Biochemist: How does a nanobody grip a patch of strands and loops where greasy side chains sit among charges and exposed backbone? That is the problem posed by this DUF1659 domain-containing protein from Bacillota.

The target is: MAVVDIKENVRLKLELDGGMDGNRQIIKSKILSKVKPTVENEDLYSVAQSLASLQTLPLFKVKRLEEIELKEE

The starting nanobody is: EVQLVESGGGVVQPGGSLRLSCAASGFTFSSYHMSWVRQAPGKGPEWVSRINSISGYIYYADSVKGRFTISRDNSKNTLYLQMNSLRPEDTALYYCARWDDDTNDWRSSSQGTLVTVSS

Computed backbone of the complex, before any changes:
């Protein structure tokens, strides 16, 4: 009995620098859904930088969010 | 082990200048956002300046804009704060801090470097 993993969803999360609130760093997020699971990280990072150039707040961090189905064959 | 060691503090007259340094080790310096935090006697911490490792964005608190300049030299793993036109209210213990991905917060050194501005 074999269990395989299937990458179902990839989302790109941009975290943007929202400034300070007292002692707290404010992070604002934007998410791009429905990214092809086969995308390479270098290409995804380039897309993130391009999207960030359209934002009013500076890019703080880029995350690749993956959802993986575990399935019995 | 992450280490941040500040230097360059001292006693200076109002209107004077100082350059603070923060020597970093134990992590890939160029990949991390860095900041300077100060704490004056009897007051809470104040984030004086931040420098973003991704976009290059630089932030200054209103109290220091036009007088302080943050910079970094990734080849020397060193963060700098050039402080010009110093005022008595700039008297504080100055710490450098690194963004800590594990806690999702800024993590400062424990020691700092003391800047005293007085006649």
């Amino acid at each position: 009995m074999a269990v395989v993993d299937i990458k179902e969803n990839v989302r790109l999360k941009l975290e943007l620098d929202g400034g300070m609130d007292g002692n707290r760093q404010i992070i604002k997020s934007k998410i791009l859904s429905k990214v092809k699971p086969t995308v390479e990280n270098e290409d995804l990072y380039s897309v993130a930088q391009s999207l960030a150039s359209l934002q009013t707040l500076p890019l703080f961090k880029v995350k690749r969010l993956e959802e993986i189905e575990l399935k019995e064959e | 082990e992450v280490q941040l060691v500040e230097s360059g503090g001292g006693v200076v007259q109002p209107g004077g200048s100082l350059r603070l340094s923060c020597a970093a080790s134990g992590f890939t310096f160029s990949s991390y956002h860095m900041s300077w935090v100060r704490q004056a006697p009897g007051k809470g911490p104040e984030w004086v300046s931040r420098i973003n490792s991704i976009s290059g964005y630089i932030y200054y608190a209103d109290s220091v804009k036009g007088r302080f300049t943050i910079s970094r030299d990734n080849s020397k793993n060193t963060l700098y704060l050039q402080m010009n036109s110093l005022r008595p209210e700039d008297t504080a213990l100055y710490y450098c801090a690194r963004w800590d991905d594990d806690t999702n917060d800024w993590r400062s050194s424990s020691q700092g470097t003391l800047v005293t501005v007085s006649s």

Structural biologist: Every structure and outcome here is computed, and none is measured. Numbering runs sequentially along each chain, not by an antibody scheme. Each candidate is built on the best design so far, the incumbent, and compared with it.

Biochemist: The binder's R50 forms a salt bridge with target D17 and lies against M20, while its W99 rests on target Q25 and F60. Does R50→S + W99→I make a better or a worse binder?

Structural biologist: A far worse one, by prediction, with no reliable placement on the target. Losing the charge, the large ring or both could be responsible.

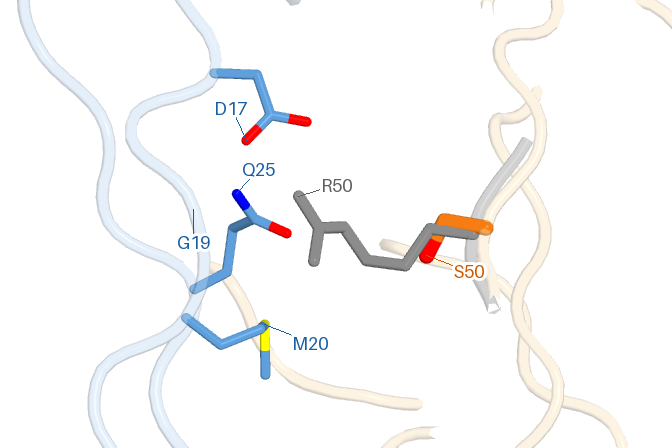
R50→S is overlaid on the earlier pose, with the old side chain gray, the new one orange, and target D17, M20 and Q25 blue. The close-ups each come from a single predicted structure, whose polar contacts are dashed; the discussion ignores those that don't recur across predictions.

Biochemist: The binder's H33 touches target F60 and hydrogen-bonds to its backbone. Is H33→Y likely to gain or lose affinity?

Structural biologist: It is predicted to lose a great deal, and no convincing complex emerges. The longer tyrosine probably cannot reproduce histidine's bonding geometry.

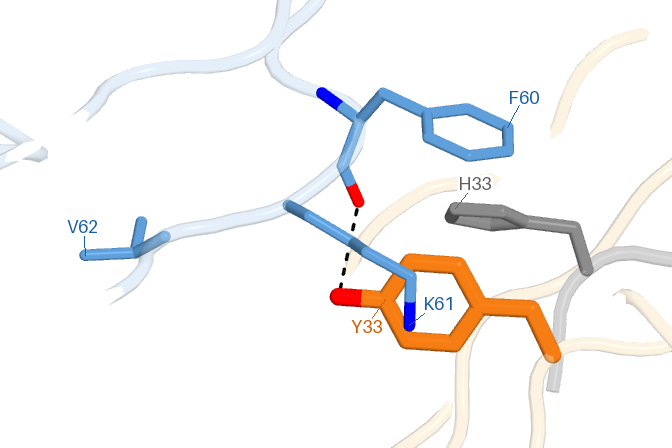
H33→Y is shown with target F60, K61 and V62.

Biochemist: With R50 paired to target D17, and binder Y57 against target P58, what does R50→K + Y57→D do to engagement?

Structural biologist: Predicted engagement is much stronger, and this becomes the incumbent. K50 keeps the D17 bridge and M20 contact and adds a hydrogen bond to target Q25, while D57 only grazes P58. Binder N52 gains a hydrogen bond to D17, and binder P45 and W47 gain backbone hydrogen bonds with target N23. However, W47 stops packing against N23, and binder W106 loses its bond to Q25. The slimmer lysine may let the polar groups settle together, but I cannot credit either mutation alone.

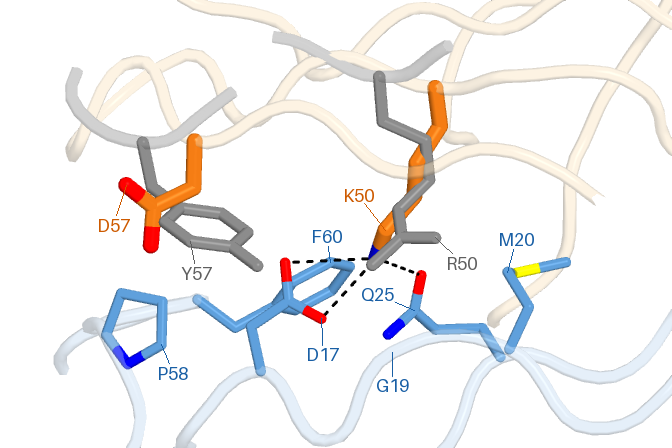
R50→K + Y57→D is shown with target D17, M20, Q25 and P58.

Biochemist: The binder's W106 now leans on target Q25. Is W106→H better or worse?

Structural biologist: Far worse in the prediction, leaving the binding position uncertain. Histidine's smaller, more polar ring probably covers too little surface.

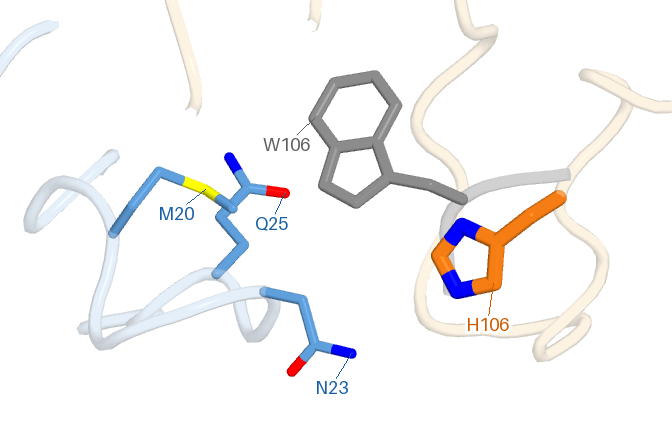
W106→H is shown with target M20, N23 and Q25.

Biochemist: The binder's Y59 lies over target D17 and G19. Does Y59→F gain or lose affinity?

Structural biologist: Likely neither, as predicted affinity holds. Phenylalanine touches the same residues, suggesting that the hydroxyl adds little. The incumbent keeps tyrosine.

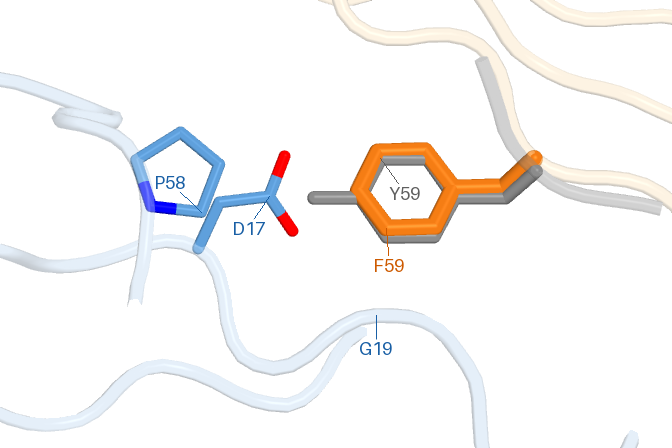
Y59→F is shown with target D17, G19 and P58.

Biochemist: K50 reaches target D17, M20 and Q25. What is the consequence of K50→A?

Structural biologist: Much weaker engagement is expected, with no dependable pose. Alanine offers neither a salt bridge nor a side-chain hydrogen bond, which argues for a long, positive residue here.

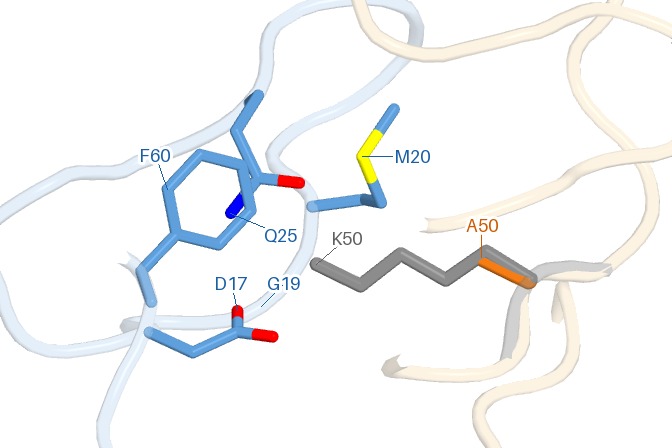
K50→A is overlaid on the earlier pose near target D17, M20 and Q25.

Biochemist: The binder's D101 packs against target K61 and pairs with its charge. Does D101→S make a better or a worse binder?

Structural biologist: A far worse one, as modelled, and its contacts cannot be trusted. Short, neutral serine presumably cannot replace the salt bridge.

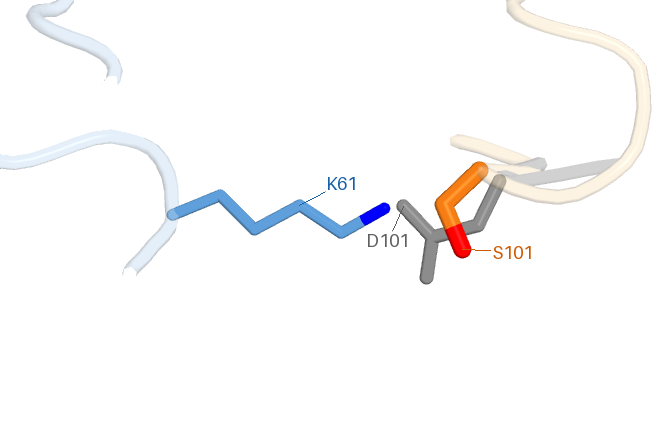
D101→S is overlaid on the earlier pose near target K61.

Biochemist: Y59 covers target D17 and G19, and W99 spans target Q25, I27 and F60. Is Y59→H + W99→L likely to gain or lose affinity?

Structural biologist: A large loss is predicted, without a settled arrangement. Leucine may be too small to span those strand residues, though the histidine could also contribute.

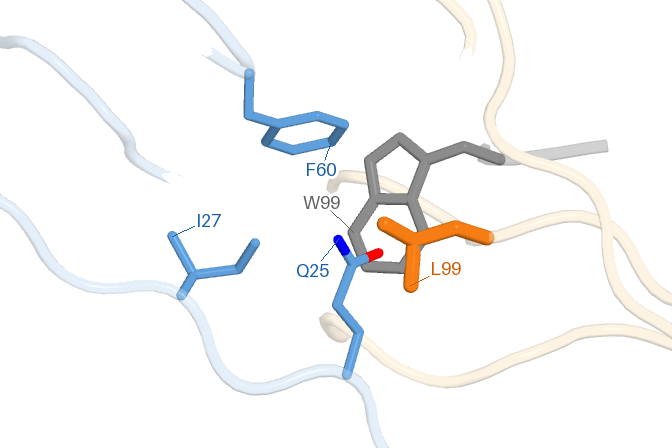
W99→L is shown with target Q25, I27 and F60.

Biochemist: What about engagement with W99→Q alone, at that same patch?

Structural biologist: It is computed to be much weaker, with no credible fit. This isolates position 99, where a flexible amide seems a poor substitute for a broad ring against target I27 and F60.

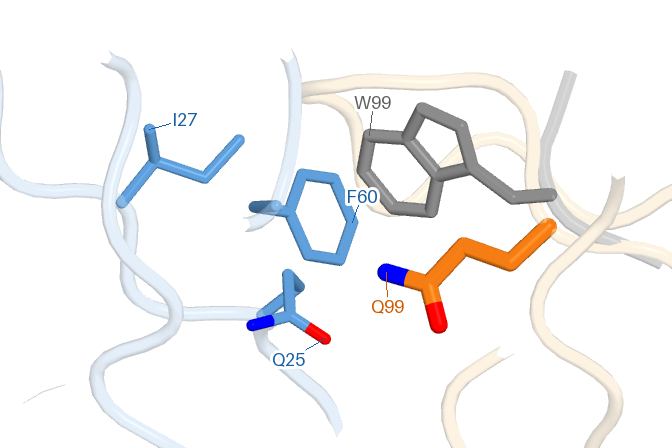
W99→Q is overlaid on the earlier pose near target Q25, I27 and F60.

Biochemist: The binder's I58 has no consistent contact with the target. Is I58→K better or worse?

Structural biologist: Better by prediction, so it joins K50 and D57 in the incumbent. K58 makes no lasting contact either, but binder W47 regains packing against target N23, and W106 against target M20. The effect may be indirect, since nothing at position 58 itself explains it.

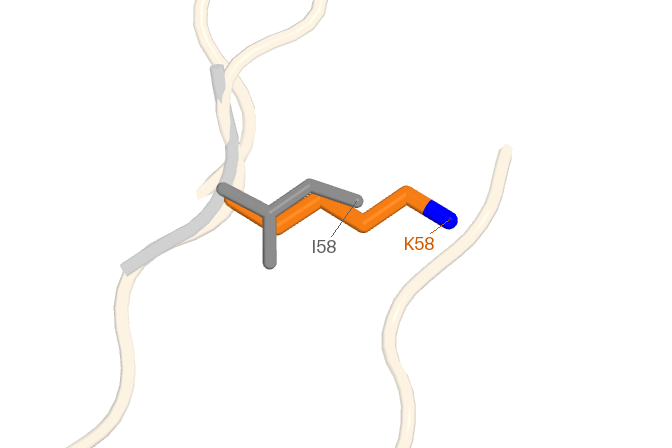
I58→K is shown with no target residue close enough to draw.

Biochemist: The binder's S55 touches target P58, and W99 still covers target Q25, I27 and F60. Does S55→M + W99→L gain or lose affinity?

Structural biologist: Expected affinity falls sharply, and the nanobody cannot be placed with confidence. That fits the other replacements of W99, although methionine's share is unknown.

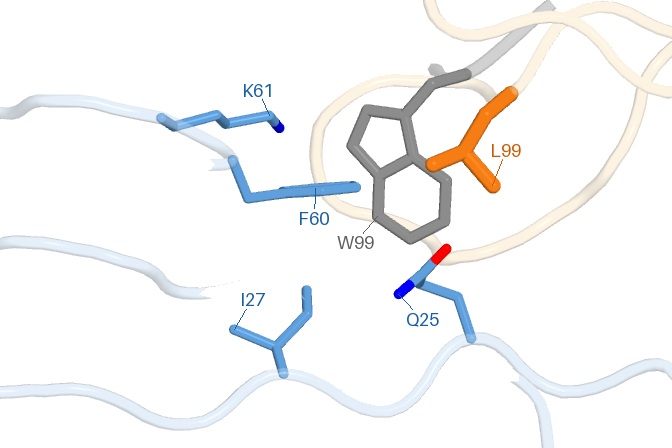
W99→L is shown with target Q25, I27, F60 and K61.

Biochemist: N52 hydrogen-bonds to target D17 and the backbone of target L59, while W106 sits on target M20 and Q25. What follows from N52→L + W106→N?

Structural biologist: Much weaker predicted engagement, with no clear binding mode. Leucine's side chain cannot hydrogen-bond and asparagine lacks tryptophan's breadth, so either could be to blame.

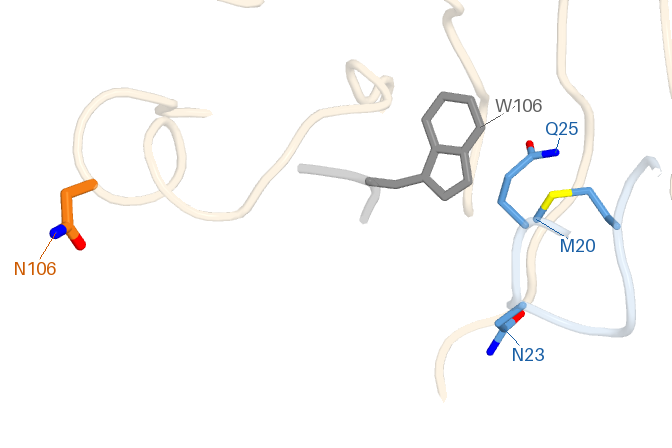
W106→N is overlaid on the earlier pose near target M20, N23 and Q25.

Biochemist: Given S55 on target P58, and W106 on target M20 and Q25, is S55→L + W106→F better or worse?

Structural biologist: Far worse, as computed. L55 keeps no stable contact and F106 merely brushes M20 and Q25, although binder D57 now rests against P58. Packing thins at both mutated positions, and either loss may matter.

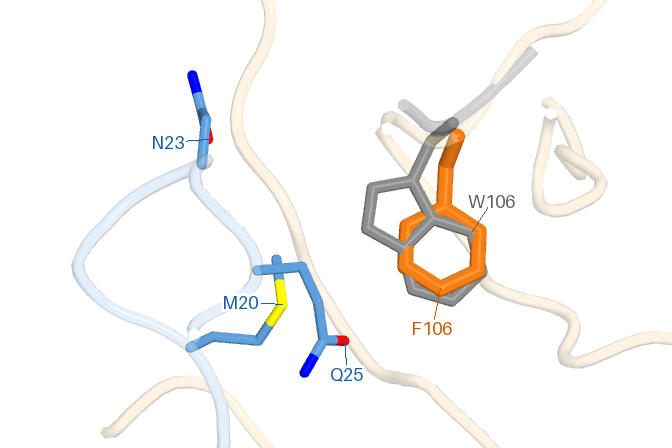
W106→F is shown with target M20, N23 and Q25.

Biochemist: H33 holds target F60 through packing and a bond to its backbone. Is H33→P likely to gain or lose affinity?

Structural biologist: It is predicted to lose heavily. Proline touches target F60 and K61 but cannot donate that hydrogen bond. Binder I54 and D101 gain packing on K61, yet D101 also nears the like charge of target E15. Meanwhile N52 loses its bond to target L59, I54 leaves target F60, and S55 leaves target P58. The binder's hold on this stretch seems to slip.

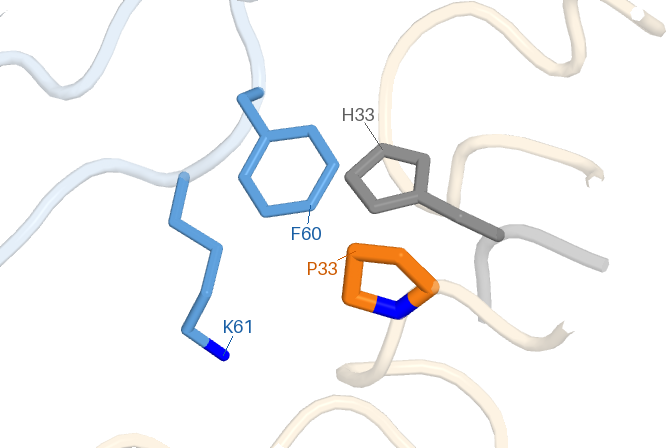
H33→P is shown with target F60 and K61.

Biochemist: I54 nestles against target L59 and F60, and D101 bridges to target K61. How does I54→L + D101→T affect engagement?

Structural biologist: Modelled engagement is much weaker, and the geometry is unresolved. As with serine at 101, the missing charge is a plausible cause, though leucine's different branching may add to it.

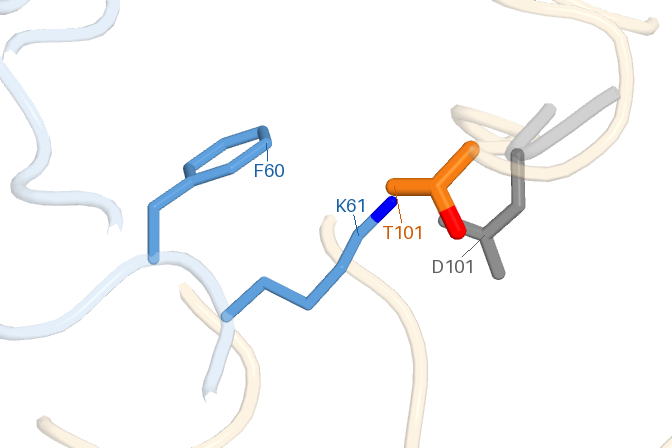
D101→T is overlaid on the earlier pose near target F60 and K61.

Biochemist: K50 contacts target D17, M20 and Q25, and N52 links target D17 and L59. Does K50→H + N52→Y make a better or a worse binder?

Structural biologist: A far worse one is predicted, with no trustworthy complex. Histidine is shorter than lysine and mostly neutral, and tyrosine is bulky, so both could disrupt the bonds around D17.

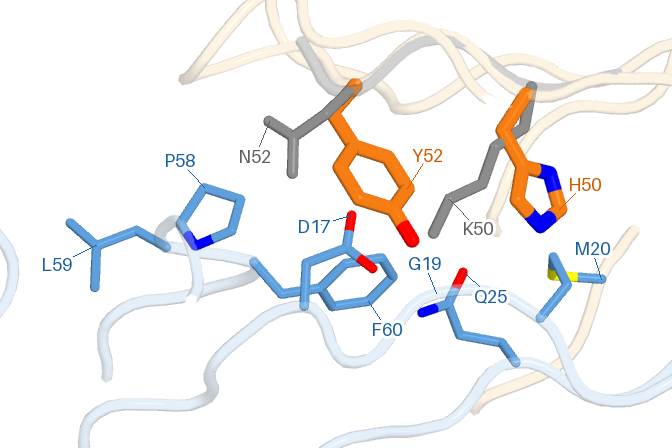
K50→H + N52→Y is overlaid on the earlier pose near target D17, M20, Q25 and L59.

Biochemist: Which design comes out best overall?

Structural biologist: The one carrying R50→K + Y57→D + I58→K. It is predicted to be far better than the start, with moderate confidence in its interface.

Its sequence is: EVQLVESGGGVVQPGGSLRLSCAASGFTFSSYHMSWVRQAPGKGPEWVSKINSISGDKYYADSVKGRFTISRDNSKNTLYLQMNSLRPEDTALYYCARWDDDTNDWRSSSQGTLVTVSS

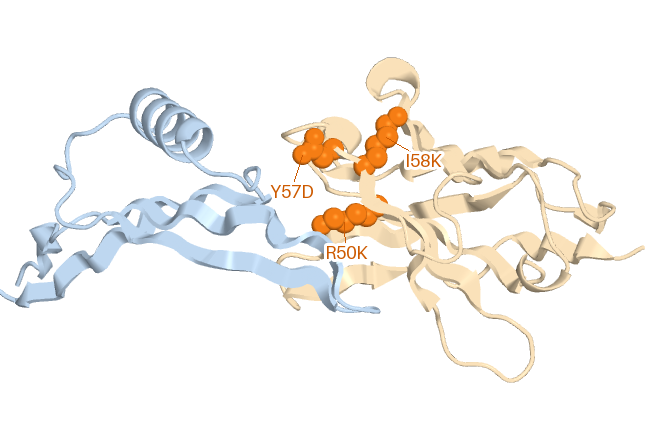
The whole final complex shows the target pale blue, the binder pale orange, and side chains that differ from the start as orange spheres.

Biochemist: So what does this target want from a binder?

Structural biologist: The predictions favor complementary charges, with lysine at binder position 50 facing target D17 and aspartate at 101 facing target K61. They favor broad tryptophan rings at 99, over target Q25, I27 and F60, and at 106, over target M20 and Q25. Histidine at 33 and asparagine at 52 bond to the target's backbone, though 52 is never changed alone. Position 59 accepts tyrosine or phenylalanine, and lysine is favored at 58 without steady contact. The changes to avoid are neutralizing either salt bridge, shrinking either tryptophan, and giving up the hydrogen bonds to the target's backbone.